Minibinder variants against bacterial methylated-DNA--[protein]-cysteine S-methyltransferase

Target sequence: MKKPLHDSTIRILAAIKAVPRGRVSCYRDIAFAAGMPNGARQVARILHSMSEGEKLPWHRIIRADGHIALPEGGGREIQISLLRAEGVKVSKAGVVDLGRYGTGASGQKAT

Starting binder sequence: MSALERLRVKLVARRRLVKELLERDLSDADREIAENMRNYVRNALKRVDRLIAEGRPLTDAEKLFIETANRMASMIDDHREKALARLQ

Here is the predicted structure of the unmutated complex.
Amino acid sequence: MKKPLHDSTIRILAAIKAVPRGRVSCYRDIAFAAGMPNGARQVARILHSMSEGEKLPWHRIIRADGHIALPEGGGREIQISLLRAEGVKVSKAGVVDLGRYGTGASGQKAT
Amino acid sequence: MSALERLRVKLVARRRLVKELLERDLSDADREIAENMRNYVRNALKRVDRLIAEGRPLTDAEKLFIETANRMASMIDDHREKALARLQ
């Protein structure tokens, strides 16, 4: 780590790390939690570039429509099985009910 | 070494680790995850080997594949640690 992280990056990392086992969030809700309501693209870039080095629970971050973001054969099956092992229901079509399992505004009412 | 060659080294190492993990008496959930990881690594190595053999500049999609595969290698390490801990 050669350069200090920007404050926005620190907040995004913290928001991602805060998603607990058995729950999910989406890029938009992470950005909102980090104080960056238009930062969903930045969240996606951070997940892509920093998940390995920061050991992020990236499998808990999905699309706002509830779909698993990773493609078939490109890690989708791993993400689904990781979520299911945490007690998250994932439909045959690869969809998670954000109302039930979400932690942000998309979930409306976290349980 | 190139990004592809570094990834290849990582994937070969994880292929062995997942094989060893699957030899243990895992729970159904941990076995399913490990089997999916084995399938991923097998397919990723085929793709890496093809890209190395082609020897051309990588497309943006291929760079994304490399970044994703590095993330999956790290996830394999994490799952292995957790799965082995559950056996104790």

All structures and binding effects described here were predicted by computation rather than measured.

1. I33M made a far poorer predicted binder than the starting design. In the binder's second helix, Ile33 had rested against target Ser81 and Leu82, but with methionine there the binder could not be placed reliably on the target. The longer, unbranched side chain may have been a poor fit for that spot. The starting design remained the incumbent.

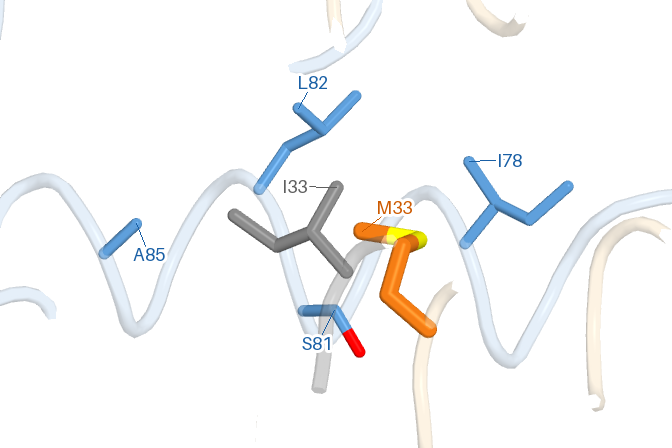
I33M near target Ile78, Ser81, Leu82 and Ala85, with the old side chain in gray, the new one in orange and target residues in blue. Each close-up shows one of several predicted models, with close polar atoms joined by dashes; a bond that most other predictions lack is treated as absent in the text.

2. I33V outperformed the incumbent in silico and was carried forward. Valine kept the contacts with target Ser81 and Leu82, and binder Ala29 now met target Ala85. Binder Arg86 also came near target Arg21, a potentially repulsive pairing. Valine is branched and nonpolar like isoleucine but one carbon smaller, which may have let the helix settle closer to the target.

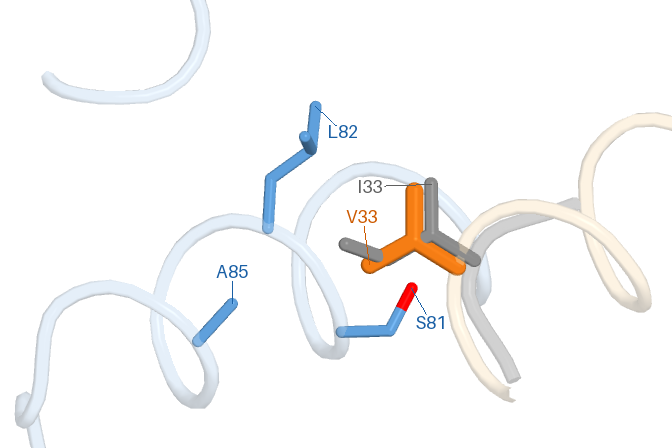
I33V beside target Ser81, Leu82 and Ala85.

3. V33S was predicted to impair binding severely. Where Val33 had lain against target Ser81 and Leu82, serine left the whole binding arrangement uncertain. A small, polar side chain probably could not replace valine's hydrophobic contact with the leucine. Val33 stayed.

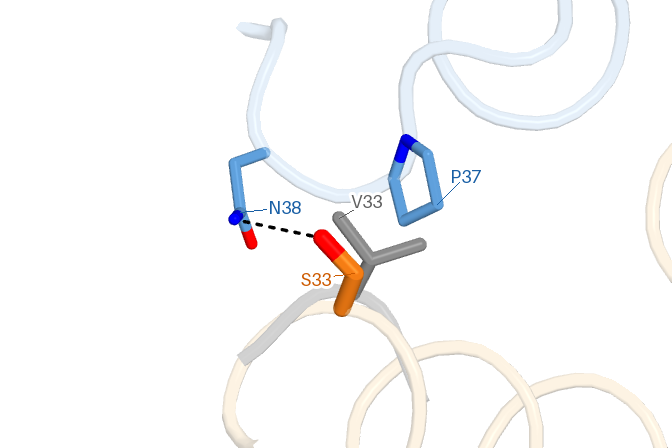
V33S, with the old binder superimposed on the new pose and target Pro37 and Asn38 drawn.

4. With L64K, predicted affinity was higher, and the change joined I33V in the incumbent. At this position in the binder's third helix, leucine and lysine both touched target His48, so the contacts alone did not explain the gain. One possibility is that lysine's carbon chain preserved the packing while its charged tip suited the surrounding water better.

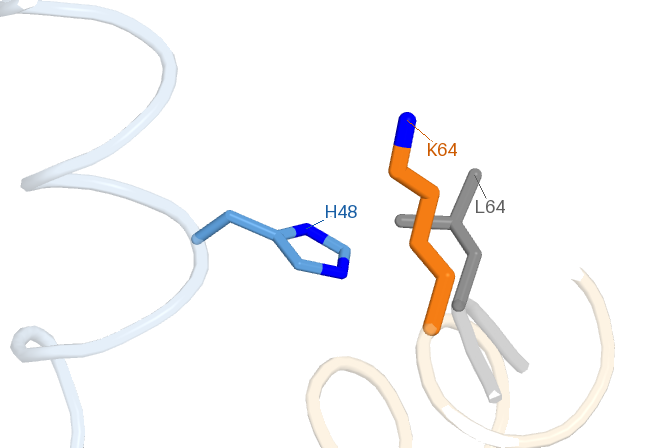
L64K next to target His48.

5. K64N left predicted binding about the same. Asparagine only grazed target His48, against which lysine had packed, so close contact from this position appeared dispensable. Taken with the previous trial, this suggested that having a polar residue in place of leucine mattered more than its length or charge. The incumbent kept Lys64.

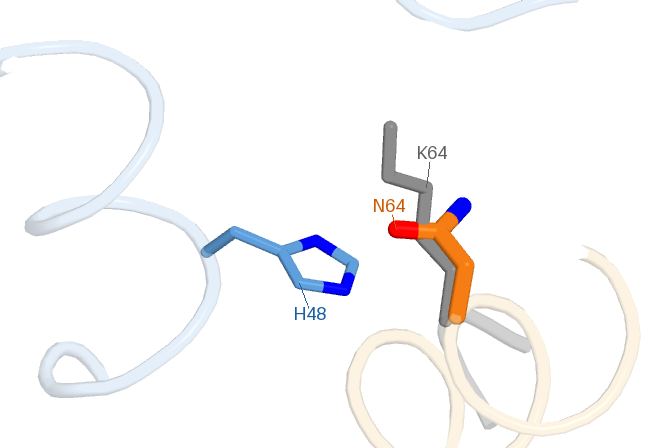
K64N next to target His48.

6. A29M was inferior by the score and was dropped. Both alanine and methionine contacted target Ala85 from the binder's second helix, and the larger residue found no additional partner. The two helices may have approached too closely here to accommodate much more than a methyl group.

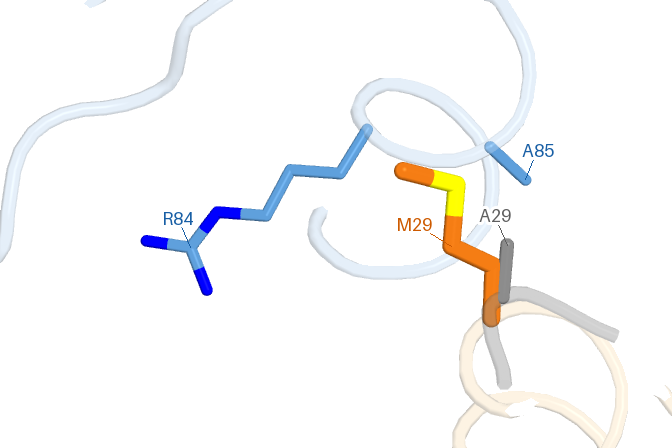
A29M with target Arg84 and Ala85.

7. R71L performed about as well as the incumbent in silico. Arg71, in the binder's third helix, had formed hydrogen bonds to target His48, including its backbone, and had leaned on target Ser51 and Trp58. Leucine retained only the packing, and binder Met75 lost touch with target Leu82. The even result suggested that covering Ser51 and Trp58 was the main job of this position, or that leucine's nonpolar surface offset the losses. Arg71 was retained.

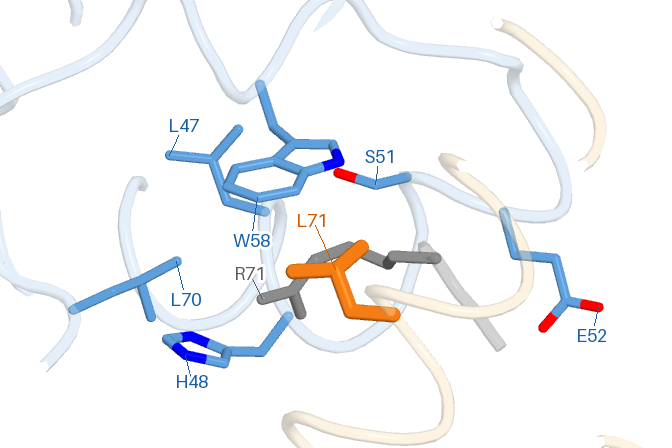
R71L among target Leu47, His48, Ser51, Glu52, Trp58 and Leu70.

8. E67S had no clear effect on predicted affinity. From the binder's third helix, serine touched target His48 and hydrogen-bonded to it, as glutamate had. A short, neutral hydrogen-bonding group apparently served as well as a negatively charged one. The change was not adopted.

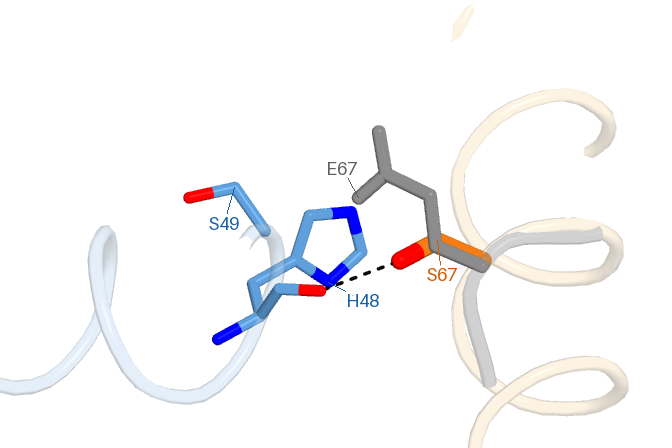
E67S with target His48 and Ser49.

9. R71P underperformed the incumbent in silico. Proline still reached target Trp58 but gave up arginine's contact with target Ser51 and its hydrogen bonds to target His48. Since leucine had shed those bonds at no evident cost, the likelier causes were the reduced packing and proline's tendency to distort a helix, as it lacks a backbone amide hydrogen. Arg71 again stayed.

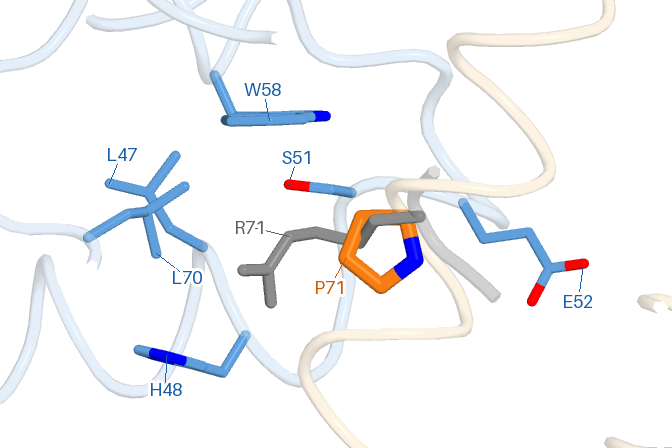
R71P among target Leu47, His48, Ser51, Glu52, Trp58 and Leu70.

10. V33I, a return to the starting residue, lowered predicted affinity. Isoleucine met target Ser81 and Leu82 just as valine did, but the contact between binder Ala29 and target Ala85 disappeared. This mirrored trial 2 and supported the idea that the extra carbon held this end of the helix away from the target. The incumbent kept valine.

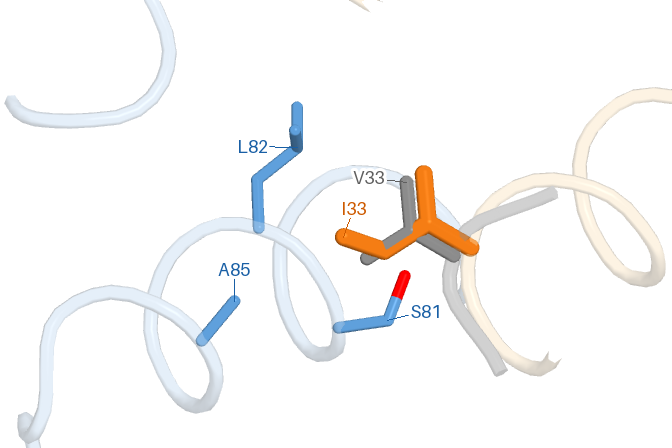
V33I beside target Ser81, Leu82 and Ala85.

11. N36T gave a poorer predicted binder and was set aside. Asn36, in the binder's second helix, had lain against target Glu77 and Ile78 while hydrogen-bonding to the Glu77 backbone and to target Ser81. Threonine touched Ile78 and Ser81 and kept the bond to Ser81, but no longer engaged Glu77. Binder Glu32 also parted from Ser81. Asparagine's amide seemed able to bridge sites that threonine's shorter side chain could not span.

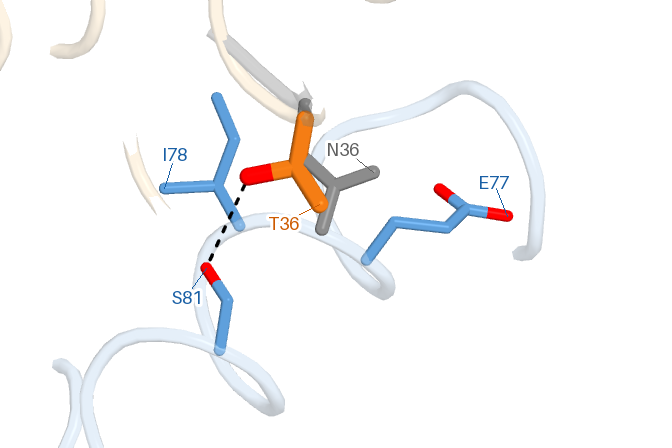
N36T with target Glu77, Ile78 and Ser81.

12. V33T was far inferior by the score and was not kept. Valine's fit against target Ser81 and Leu82 gave way to a complex that could not be modelled with confidence. Threonine has nearly the shape of valine, with a hydroxyl in place of one methyl group, so the result implied that this position needed nonpolar character as well as a suitable size.

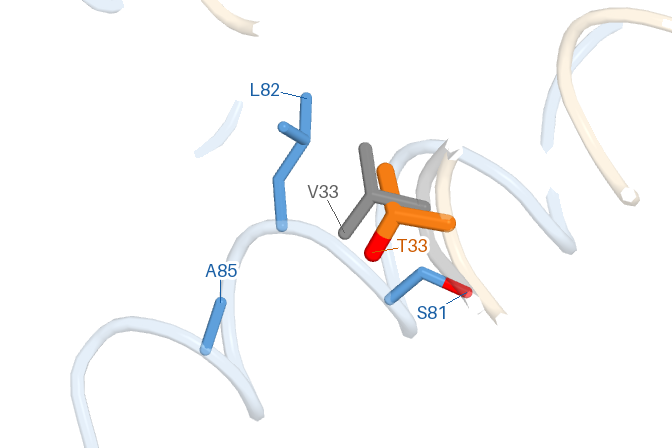
V33T beside target Ser81, Leu82 and Ala85.

13. M75A was predicted to improve binding, and the incumbent became I33V/L64K/M75A. Met75, in the binder's third helix, had contacted target Trp58 and Leu82, whereas alanine merely brushed Trp58. The reduced contact did not account for the improvement. Removing a long, flexible side chain may have eased crowding, and alanine's strong helix preference may also have helped.

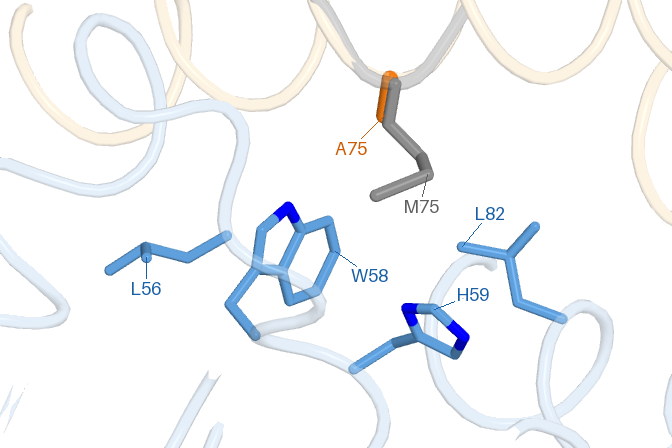
M75A near target Leu56, Trp58, His59 and Leu82.

14. With M37R, predicted affinity was far lower than the incumbent's. Met37 had sat against target Ile78 from the binder's second helix, and the arginine variant had no dependable placement on the target. Bringing a charged group onto this hydrophobic patch was probably costly. Met37 was retained.

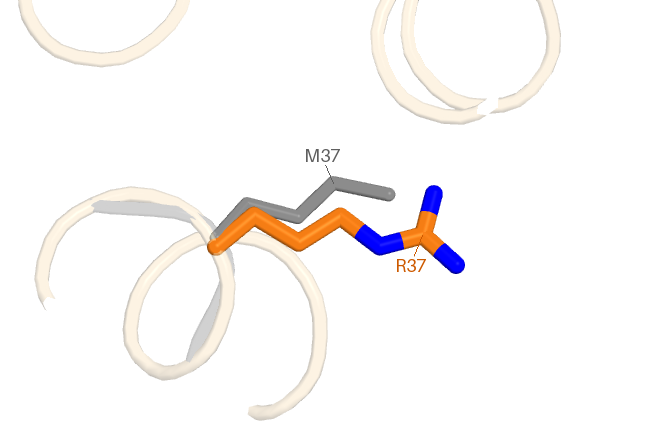
M37R, with the old binder superimposed on the new pose and no target residue near enough to draw.

15. S74G was roughly level with the incumbent by the score. Ser74, in the binder's third helix, had touched target Glu52, while glycine made no consistent contact with the target. That interaction therefore seemed to contribute little. The incumbent kept serine.

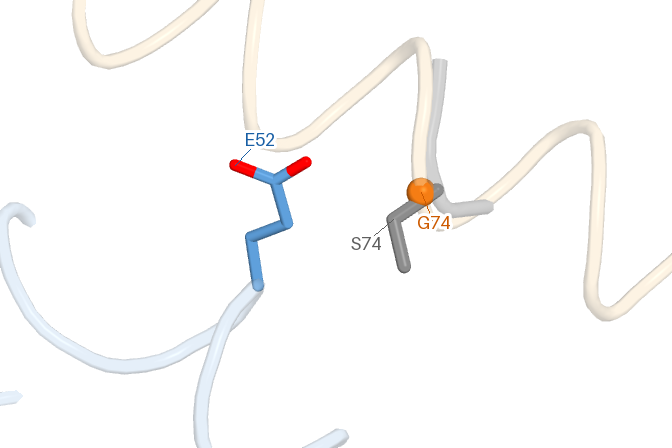
S74G next to target Glu52.

16. M37F underperformed in silico and was discarded. Phenylalanine preserved methionine's contact with target Ile78, but binder Met72 lost its contact with target Gly75. The rigid ring may have disturbed neighbouring packing that a flexible methionine allowed. Together with M37R, this pointed to a need for a side chain that was both nonpolar and adaptable.

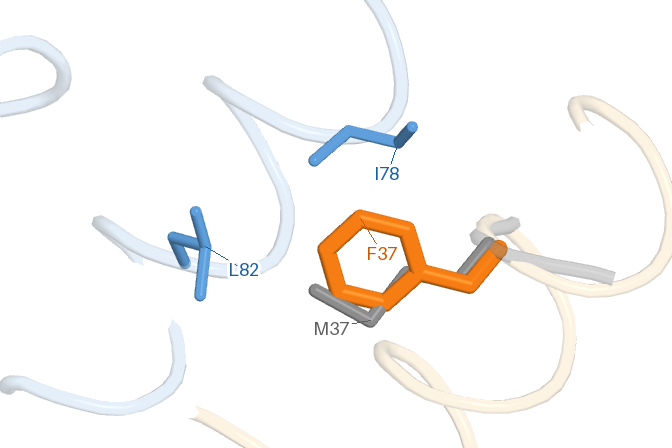
M37F with target Ile78 and Leu82.

The best design overall carried I33V/L64K/M75A. It was a far better predicted binder than the start, and its interface was modelled with confidence.

Final binder sequence: MSALERLRVKLVARRRLVKELLERDLSDADREVAENMRNYVRNALKRVDRLIAEGRPLTDAEKKFIETANRMASAIDDHREKALARLQ

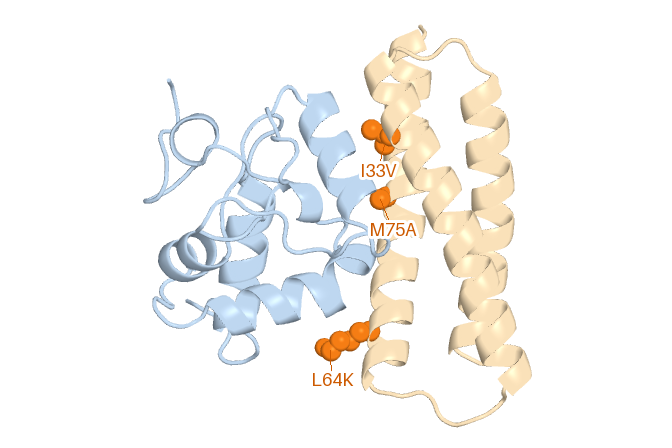
The final complex, with the target in pale blue, the binder in pale orange and the side chains changed by I33V/L64K/M75A as orange spheres.

The predictions favored a binder whose second helix fitted closely along target Ile78, Ser81, Leu82 and Ala85. Binder position 33 was best as a compact, nonpolar valine, with isoleucine poorer and methionine, serine and threonine far poorer. Around it, the preferred residues were a small alanine at 29, an asparagine at 36 linking target Glu77 and Ser81, and a flexible, hydrophobic methionine at 37. Binder Tyr40 and Met72 also covered target Gly75 and Ile78, and binder Lys10 formed a salt bridge with target Glu52, although none of these was varied.

On the binder's third helix, the predictions favored a polar residue at 64 near target His48, alanine over methionine at 75, and a side chain at 71 able to cover target Ser51 and Trp58, whether arginine or leucine. Positions 67 and 74 tolerated the smaller residues tried. The changes to avoid were extra bulk at 29 or 33, a hydroxyl at 33, the shorter threonine at 36, arginine or phenylalanine at 37, and proline at 71.